Reading a nanobody's interface with an EVE domain-containing protein, one replacement at a time

Target, an EVE domain-containing protein from a Planctomycetota bacterium (possibly one domain of it): MAEKNHWLFKQEPESFGWKHLVADGSTWWDGVENALACKHLQAIRPHDLIFLYHTGKEKAVVGEMRALSGPAVPPKALAGSKPTVEVAPIRLLPRPVSLAEIKADPLLAGWDLVRLPRLSVLPVSPEQWNRIWELANSNG
Binder, a nanobody, as the starting design: QVQLVESGGALVQPGGSLRLSCAASGFTISGNNMRWYRQAPGKEREWVAGMRGKTGSTSYEDSVKGRFTISRDDARNTVYLQMNSLKPEDTAVYYCNVKIDRTYWGQGTQVTVSS

Computed backbone of the complex, before any changes:
Amino acid sequence: MAEKNHWLFKQEPESFGWKHLVADGSTWWDGVENALACKHLQAIRPHDLIFLYHTGKEKAVVGEMRALSGPAVPPKALAGSKPTVEVAPIRLLPRPVSLAEIKADPLLAGWDLVRLPRLSVLPVSPEQWNRIWELANSNG
Amino acid sequence: QVQLVESGGALVQPGGSLRLSCAASGFTISGNNMRWYRQAPGKEREWVAGMRGKTGSTSYEDSVKGRFTISRDDARNTVYLQMNSLKPEDTAVYYCNVKIDRTYWGQGTQVTVSS
Repeated sequence: MAEKNHWLFKQEPESFGWKHLVADGSTWWDGVENALACKHLQAIRPHDLIFLYHTGKEKAVVGEMRALSGPAVPPKALAGSKPTVEVAPIRLLPRPVSLAEIKADPLLAGWDLVRLPRLSVLPVSPEQWNRIWELANSNG
Repeated sequence: QVQLVESGGALVQPGGSLRLSCAASGFTISGNNMRWYRQAPGKEREWVAGMRGKTGSTSYEDSVKGRFTISRDDARNTVYLQMNSLKPEDTAVYYCNVKIDRTYWGQGTQVTVSS
């Protein structure tokens, strides 16, 4: 059975990225509209690990976050709001791992990050997770 | 309904000071993380300062540290940005926002720093 305990979230960093998440301490993850991304979001459990991927000019995995909750409606959310997850930052990667590196890597080329560029919440396999950390600990 | 209304933007000379206000309605600012952003013409919107709702802890973009101060008045449900030692590169439309179930933005207030 494939394990899906690890995830990746995409975010445009100018409006909200790693530094803003650290400044806030935690956040309820918003802006997820795509049906598949919403389905992935609903599968997250407390303590799952999540890469933060900065879109835009950066186009890189930059840091690691932790799920503080499973799917839940944020306190005082408007009626009819969809469940989401609360996340907190753990640490930056030793260096960012770029989309270009990921596309060039044979172990990562089949990953939904590469194949589904518009998908903003996606699973990361144990092999993919480990490979990103290997790249982050090496000189690109 | 959640609303944020910024005010206090003006034309000011370099070295001057301004205080911006962000009046909130439809939620209480205590307990919610409040933030200021700015957007210069032709540039992407950038974060300037934030305040954690529960603790009141503040954080600032490096270029404004020591010059800008975020604060709040819970009785008036208003967040402030005190801007001192203003520079031409501070020229921008300033926005406040809050993330609750989604991100809510104000309309912005124009700050122009020019001699």

Numbers run straight along each chain as shown. Where does the nanobody sit? It faces a target helix holding Lys19, His20, Val22, Ala23 and Asp24, and loops that include Glu14, Phe16, Asp30, Ala77 and Ser81. From the binder's first loop, Asn33 hydrogen-bonds to the backbone of Asp24, and Arg35 forms a salt bridge with that same aspartate. Its framework adds Tyr37 on Ser15, Trp47 against His20 and Ala23, and Glu61 paired with Lys19, while Glu44 lies near the like-charged Glu14. In the second loop, Arg52 reaches the backbone of Val22 and Ala23. In the third, Lys99 pairs with Asp30, Asp101 bonds to Ser81, and Thr103 bonds to Asp30. Structures and outcomes alike are computed: a model's judgment of the interface, not an assay, settles each verdict.

What happens if both first-loop residues facing the target's Asp24 change at once, N33T with R35V? Asn33 supplies a hydrogen bond there and Arg35 a salt bridge. The candidate ranks worse, and the working design stays as it is. The model gives no trustworthy placement for either new residue. Valine carries no charge to answer Asp24, which probably hurts, though the pair can't be separated.

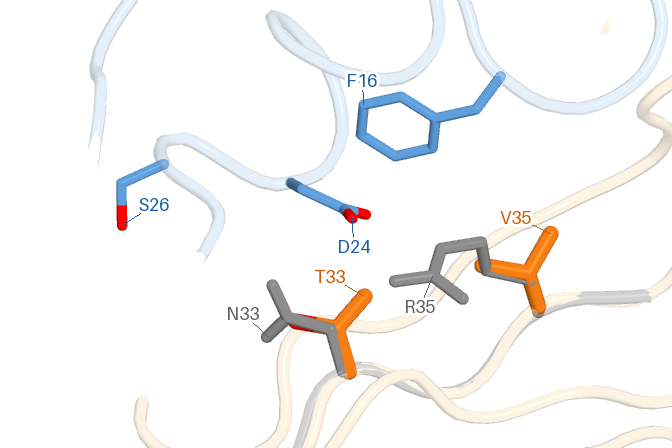
Close-up of N33T and R35V, laid onto the earlier design's pose, with old side chains gray, new ones orange and the target's Phe16, Asp24 and Ser26 blue. The close-ups each come from a single predicted structure, whose polar contacts are dashed; the text counts only contacts that most of the models share.

Would a smaller polar residue do at 33? This candidate joins N33S to R102K; Arg102, in the third loop, only grazes the target's Asp30. Predicted binding is reduced, so neither replacement is kept. Neither new contact is modelled reliably. Serine is shorter than asparagine and may not reach as well, but the lysine could share the blame.

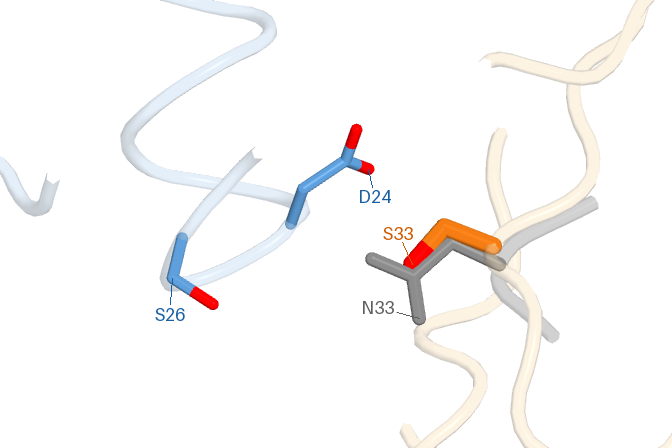
Close-up of N33S, with the target's Asp24 and Ser26.

And a longer, charged one? N33R arrives with S59P, where Ser59 makes slight contact with the target's Ala23. The calculation disfavors the pair, and the working design is unchanged. Again the new side chains can't be placed with confidence. Arginine is much bulkier than asparagine, so it may fit poorly, but proline's part is unknown.

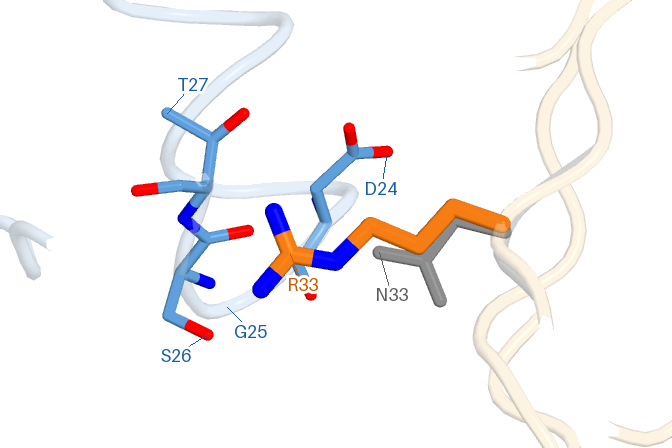
Close-up of N33R, laid onto the earlier design's pose, with the target's Asp24, Gly25, Ser26 and Thr27.

Now the third loop: what does T103N do alone? Thr103 bonds to the target's Asp30 through both its backbone and its side chain. The replacement is predicted to boost binding, and Asn103 joins the working design. The backbone bond remains and the side-chain bond goes. Elsewhere Arg35 now rests on Phe16 and Trp47 on Lys19, while Arg52 loses its bonds to Val22 and Ala23. Those mixed changes don't clearly explain the gain.

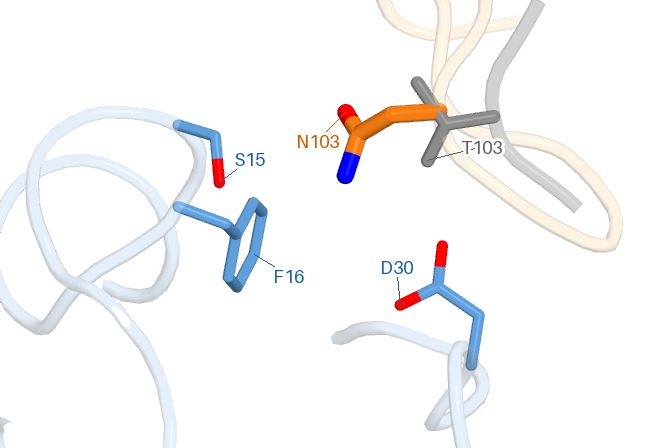
Close-up of T103N, with the target's Ser15, Phe16 and Asp30.

If asparagine is accepted at 103, is serine? N103S is paired with G26L; Gly26 lightly touches the target's Leu78, and Asn103 holds Asp30 through its backbone. This is a poorer predicted binder, and the working design stands. Both positions keep their old contacts, but the binder's Gly31 loses its backbone bond to Lys76, and Ile100 loses its packing there. Which replacement is responsible remains open.

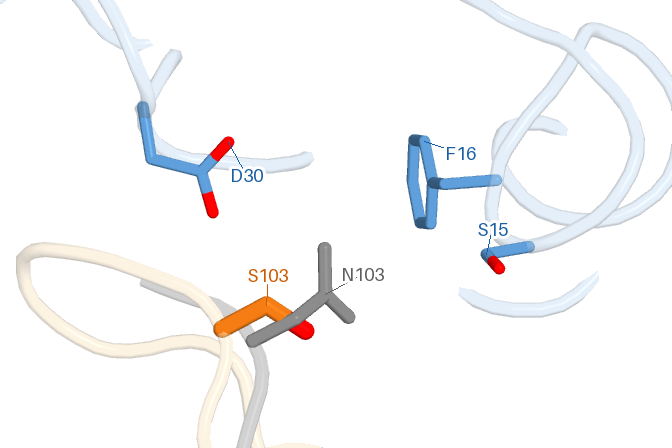
Close-up of N103S, with the target's Ser15, Phe16 and Asp30.

How much rests on Lys99? It forms a salt bridge with the target's Asp30 and lies against Phe16 and Thr27; its neighbor Ile100 covers Lys76. The candidate makes K99Y and I100L together. It ranks far worse and is set aside. No dependable contacts are modelled for either newcomer. Tyrosine keeps bulk but gives up the positive charge, a likely cost beside Asp30.

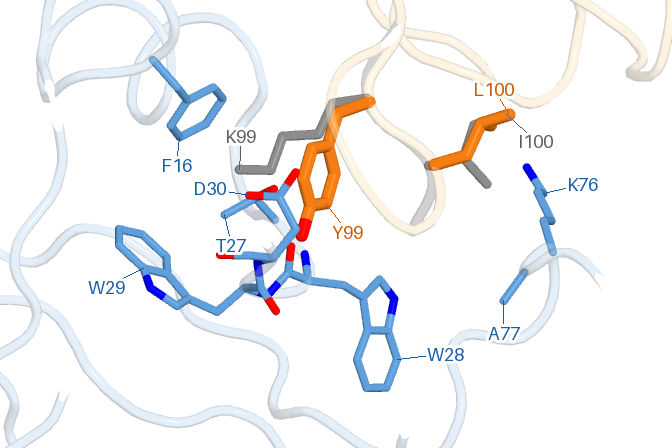
Close-up of K99Y and I100L, laid onto the earlier design's pose, with the target's Phe16, Thr27, Trp28, Trp29, Asp30, Lys76 and Ala77.

Could a small polar residue replace that lysine? Here K99S comes with Y104E, and Tyr104 had been packing on the target's Leu78. Predicted binding drops sharply, and the working design keeps both old residues. The new contacts are too uncertain to read. Serine lacks lysine's charge, and glutamate swaps an aromatic surface for a charge beside a greasy leucine; either could contribute.

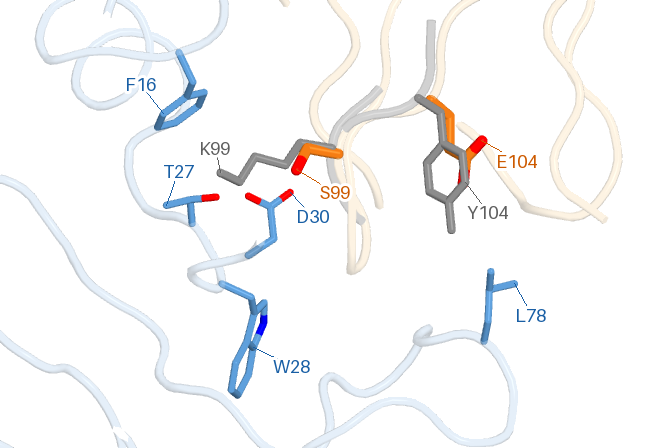
Close-up of K99S and Y104E, with the target's Phe16, Thr27, Trp28, Asp30 and Leu78.

What if Arg35 loses its side chain altogether? R35G is joined by N32S; Asn32 just brushes the target's Lys76, whereas Arg35 pairs with Asp24 and lies on Phe16. The calculation strongly disfavors this candidate, which goes no further. It offers no reliable view of the new contacts. Glycine can't replace the lost charge, so the Asp24 pairing is a plausible casualty.

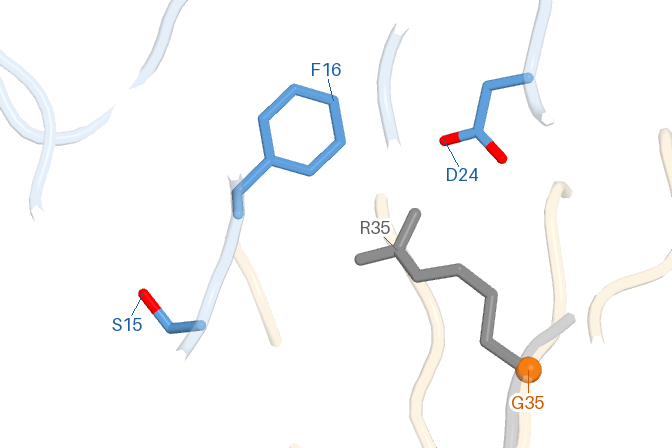
Close-up of R35G, laid onto the earlier design's pose, with the target's Ser15, Phe16 and Asp24.

Does Arg102 matter by itself? In the working design it packs on the target's Asp30, and R102G is the only replacement. It is predicted to diminish binding, so arginine stays. Gly102 barely meets Asp30, while Ile100 loses Lys76 and Asp101 loses Ala77. Removing a positive side chain beside an aspartate likely accounts for part of this.

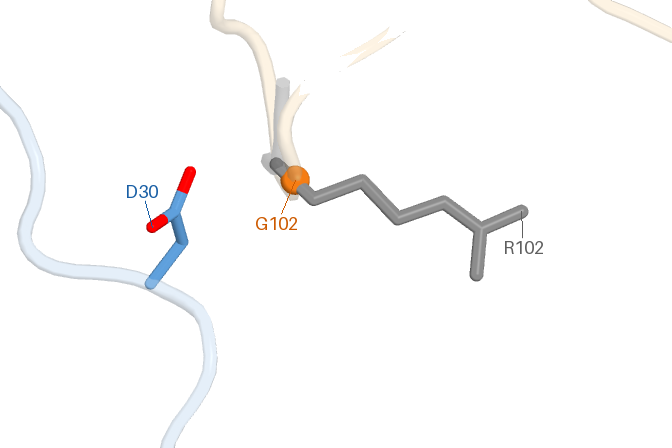
Close-up of R102G, with the target's Asp30.

Can the second loop trade charge for polarity with R52Q alone? Arg52 packs on the target's Asp24 and hydrogen-bonds to its backbone. The candidate ranks worse, and Arg52 is retained. Yet Gln52 still packs on Asp24 and bonds to the backbone of Ala23, and Lys54 even gains a salt bridge with Glu86. Losing a positive charge near Asp24 may outweigh these gains.

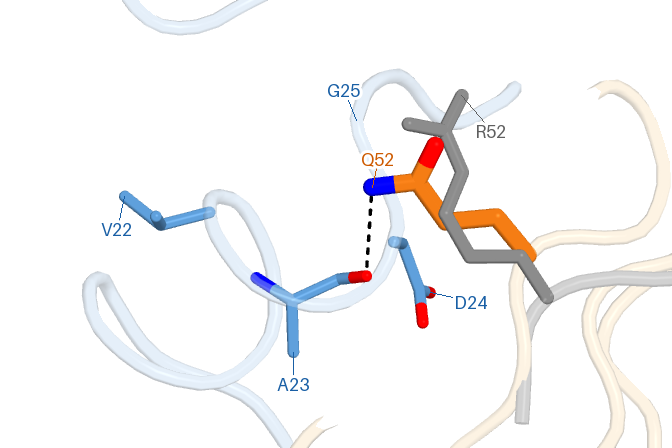
Close-up of R52Q, with the target's Val22, Ala23, Asp24 and Gly25.

Might a large greasy residue serve at 35? R35L comes with G26L, replacing an arginine that pairs with the target's Asp24 and a glycine that skims Leu78. The result is a far poorer predicted binder, and the working design doesn't change. Neither leucine settles into a trustworthy position. Leucine has size but no charge for Asp24, a probable weakness, though G26L clouds the reading.

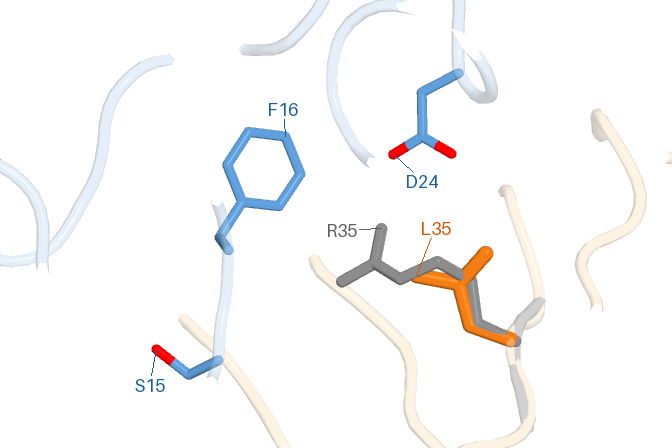
Close-up of R35L, laid onto the earlier design's pose, with the target's Ser15, Phe16 and Asp24.

What about an aromatic at 32, with threonine back at 103? N32Y and N103T replace a residue that hardly touches the target's Lys76 and one whose backbone bonds to Asp30. Predicted binding is greatly reduced, and both asparagines remain. The modelled contacts are not reliable enough to interpret. Tyrosine's extra bulk may be unwelcome, but the two replacements aren't separated.

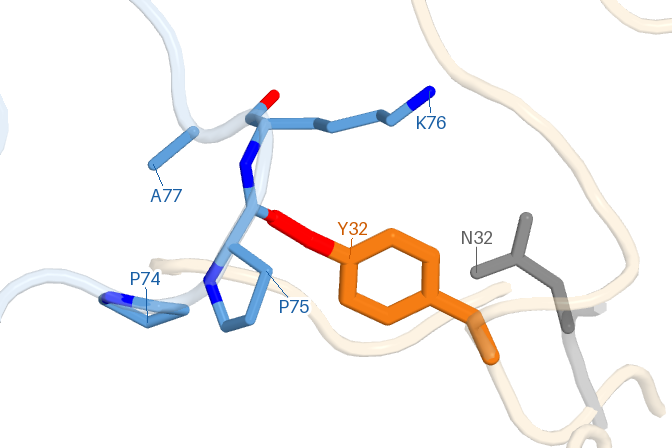
Close-up of N32Y, with the target's Pro74, Pro75, Lys76 and Ala77.

Does R52Q fare any differently in company? This time it joins I100D, replacing an isoleucine that packs on the target's Lys76. The calculation favors the pair, and both enter the working design. The binder shifts its pose: Asp100 meets Pro74 and Leu78, Asn33 adds a bond to the backbone of Ser26, and Lys99 bonds to Thr27, while Arg35 leaves Phe16. Since R52Q alone ranked worse, the gain depends on I100D, perhaps only in this combination; the contacts don't show why.

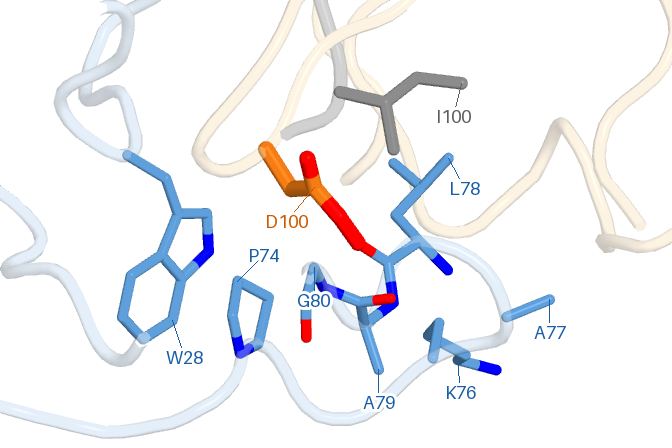
Close-up of I100D, with the target's Trp28, Pro74, Lys76, Ala77, Leu78, Ala79 and Gly80.

Is the hydroxyl of Tyr104 worth having? Y104F removes just that from a ring packed on the target's Leu78. The candidate ranks worse, so tyrosine stays. Phe104 still covers Leu78, and Asp101 even gains contact with Ser81. The contacts leave the drop unexplained.

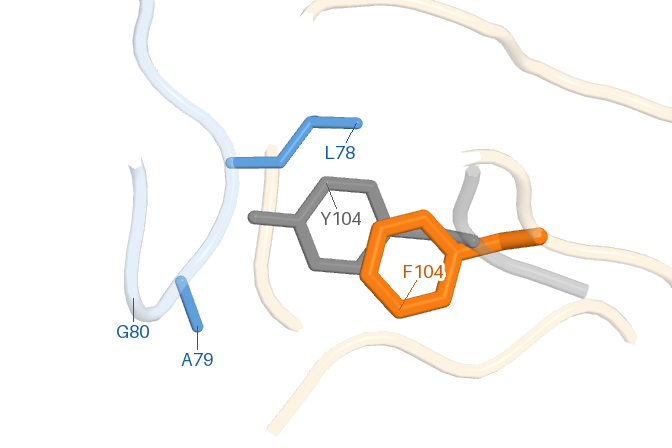
Close-up of Y104F, with the target's Leu78, Ala79 and Gly80.

Can Asp101 be made large and aromatic? It shares a backbone-to-backbone bond with the target's Gly31, its side chain bonds to the backbone of Lys82, and it touches Thr84. D101Y, made alone, is a much poorer predicted binder and is dropped. Tyr101 lies on Asp30, Pro74 and Ser81 instead, and Asn103 loses its bond to Asp30. Tyrosine's bulk probably displaces what the smaller, charged aspartate had held.

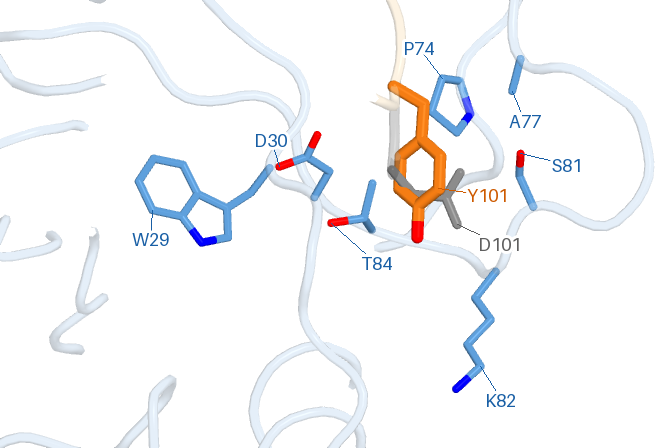
Close-up of D101Y, with the target's Trp29, Asp30, Pro74, Ala77, Ser81, Lys82 and Thr84.

Would position 33 take a greasy residue? N33L is combined with N103D; Asn33 now bonds to the backbone of the target's Asp24 and Ser26, and Asn103's side chain bonds to Asp30. Predicted binding falls heavily, leaving the working design intact. The new contacts can't be trusted. Leucine's side chain cannot hydrogen-bond, and Asp103 would put like charges together at Asp30; either may matter.

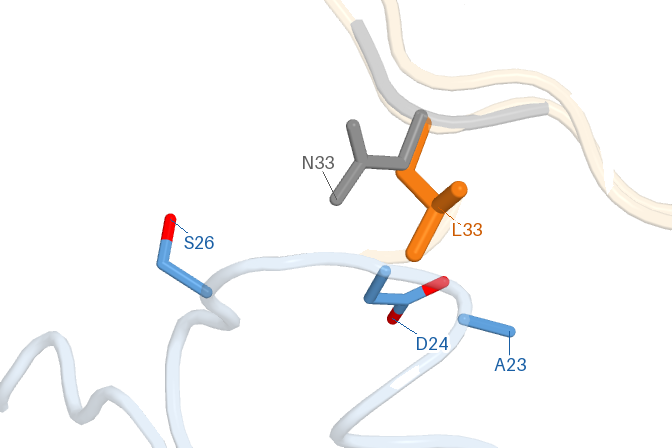
Close-up of N33L, laid onto the earlier design's pose, with the target's Ala23, Asp24 and Ser26.

If tyrosine beats phenylalanine at 104, what of tryptophan? Y104W comes with N32Q, replacing a ring on the target's Leu78 and an asparagine that brushes Lys76 and Leu78. Predicted binding is improved, and both replacements are carried forward. Trp104 stays on Leu78, Gln32 grazes Pro75 and Lys76, and Lys99 gives up Phe16. An aromatic contact is preserved, but the source of the gain isn't visible.

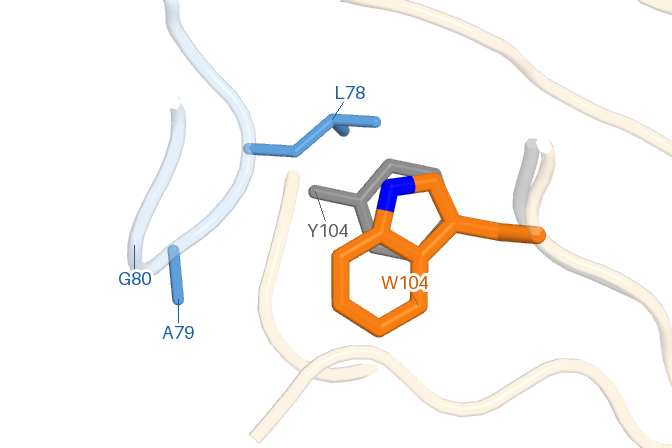
Close-up of Y104W, with the target's Leu78, Ala79 and Gly80.

Do serine at 103 and phenylalanine at 104 deserve another look, now together? N103S and W104F replace a side chain bonded to the target's Asp30 and a ring on Leu78. The pair ranks better and becomes the working design. Ser103 merely grazes Asp30 and Phe104 still covers Leu78, while Lys54 gains a bond to Ser26 and Lys99 regains Phe16. Those two gains may offset the lost bond, though neither replacement earns the credit alone.

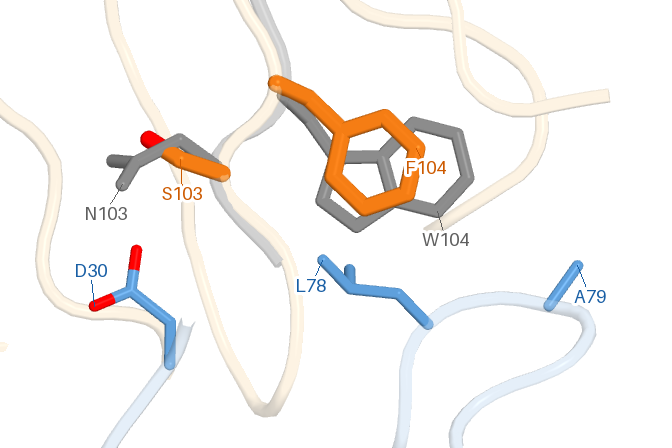
Close-up of N103S and W104F, with the target's Asp30, Leu78 and Ala79.

So which design is the overall best? It is this last one, which ranks far better than the start and carries N32Q, R52Q, I100D, T103S and Y104F.
Final design: QVQLVESGGALVQPGGSLRLSCAASGFTISGQNMRWYRQAPGKEREWVAGMQGKTGSTSYEDSVKGRFTISRDDARNTVYLQMNSLKPEDTAVYYCNVKDDRSFWGQGTQVTVSS

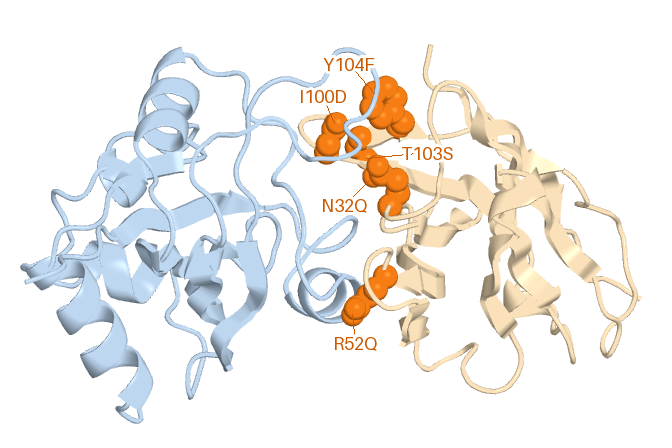
The whole final complex, with the target pale blue, the binder pale orange and the side chains that differ from the start as orange spheres.

What, then, does this target want from a binder? The predictions favor positive charge facing its aspartates: arginine at 35 for Asp24, and lysine at 99 for Asp30. Every uncharged substitute there ranked worse, though always beside a second change. Arg102 also earns its place, since glycine alone was disfavored. At 33, asparagine outranks serine, threonine, arginine and leucine, again only in pairs; its bonds to the backbone of Asp24 and Ser26 suggest a polar side chain of the right size. Asp101 should stay small and acidic, because tyrosine alone cost a great deal. Position 104 wants an aromatic ring on Leu78, but the preferred ring varies with its surroundings. Position 103 accepts asparagine or serine in the right setting, and aspartate at 100 is favored alongside glutamine at 52, a glutamine that was unhelpful alone. What should a designer avoid? Chiefly stripping charge from 35 or 99, putting bulk at 101, and assuming that a replacement disfavored in one setting will be disfavored in all.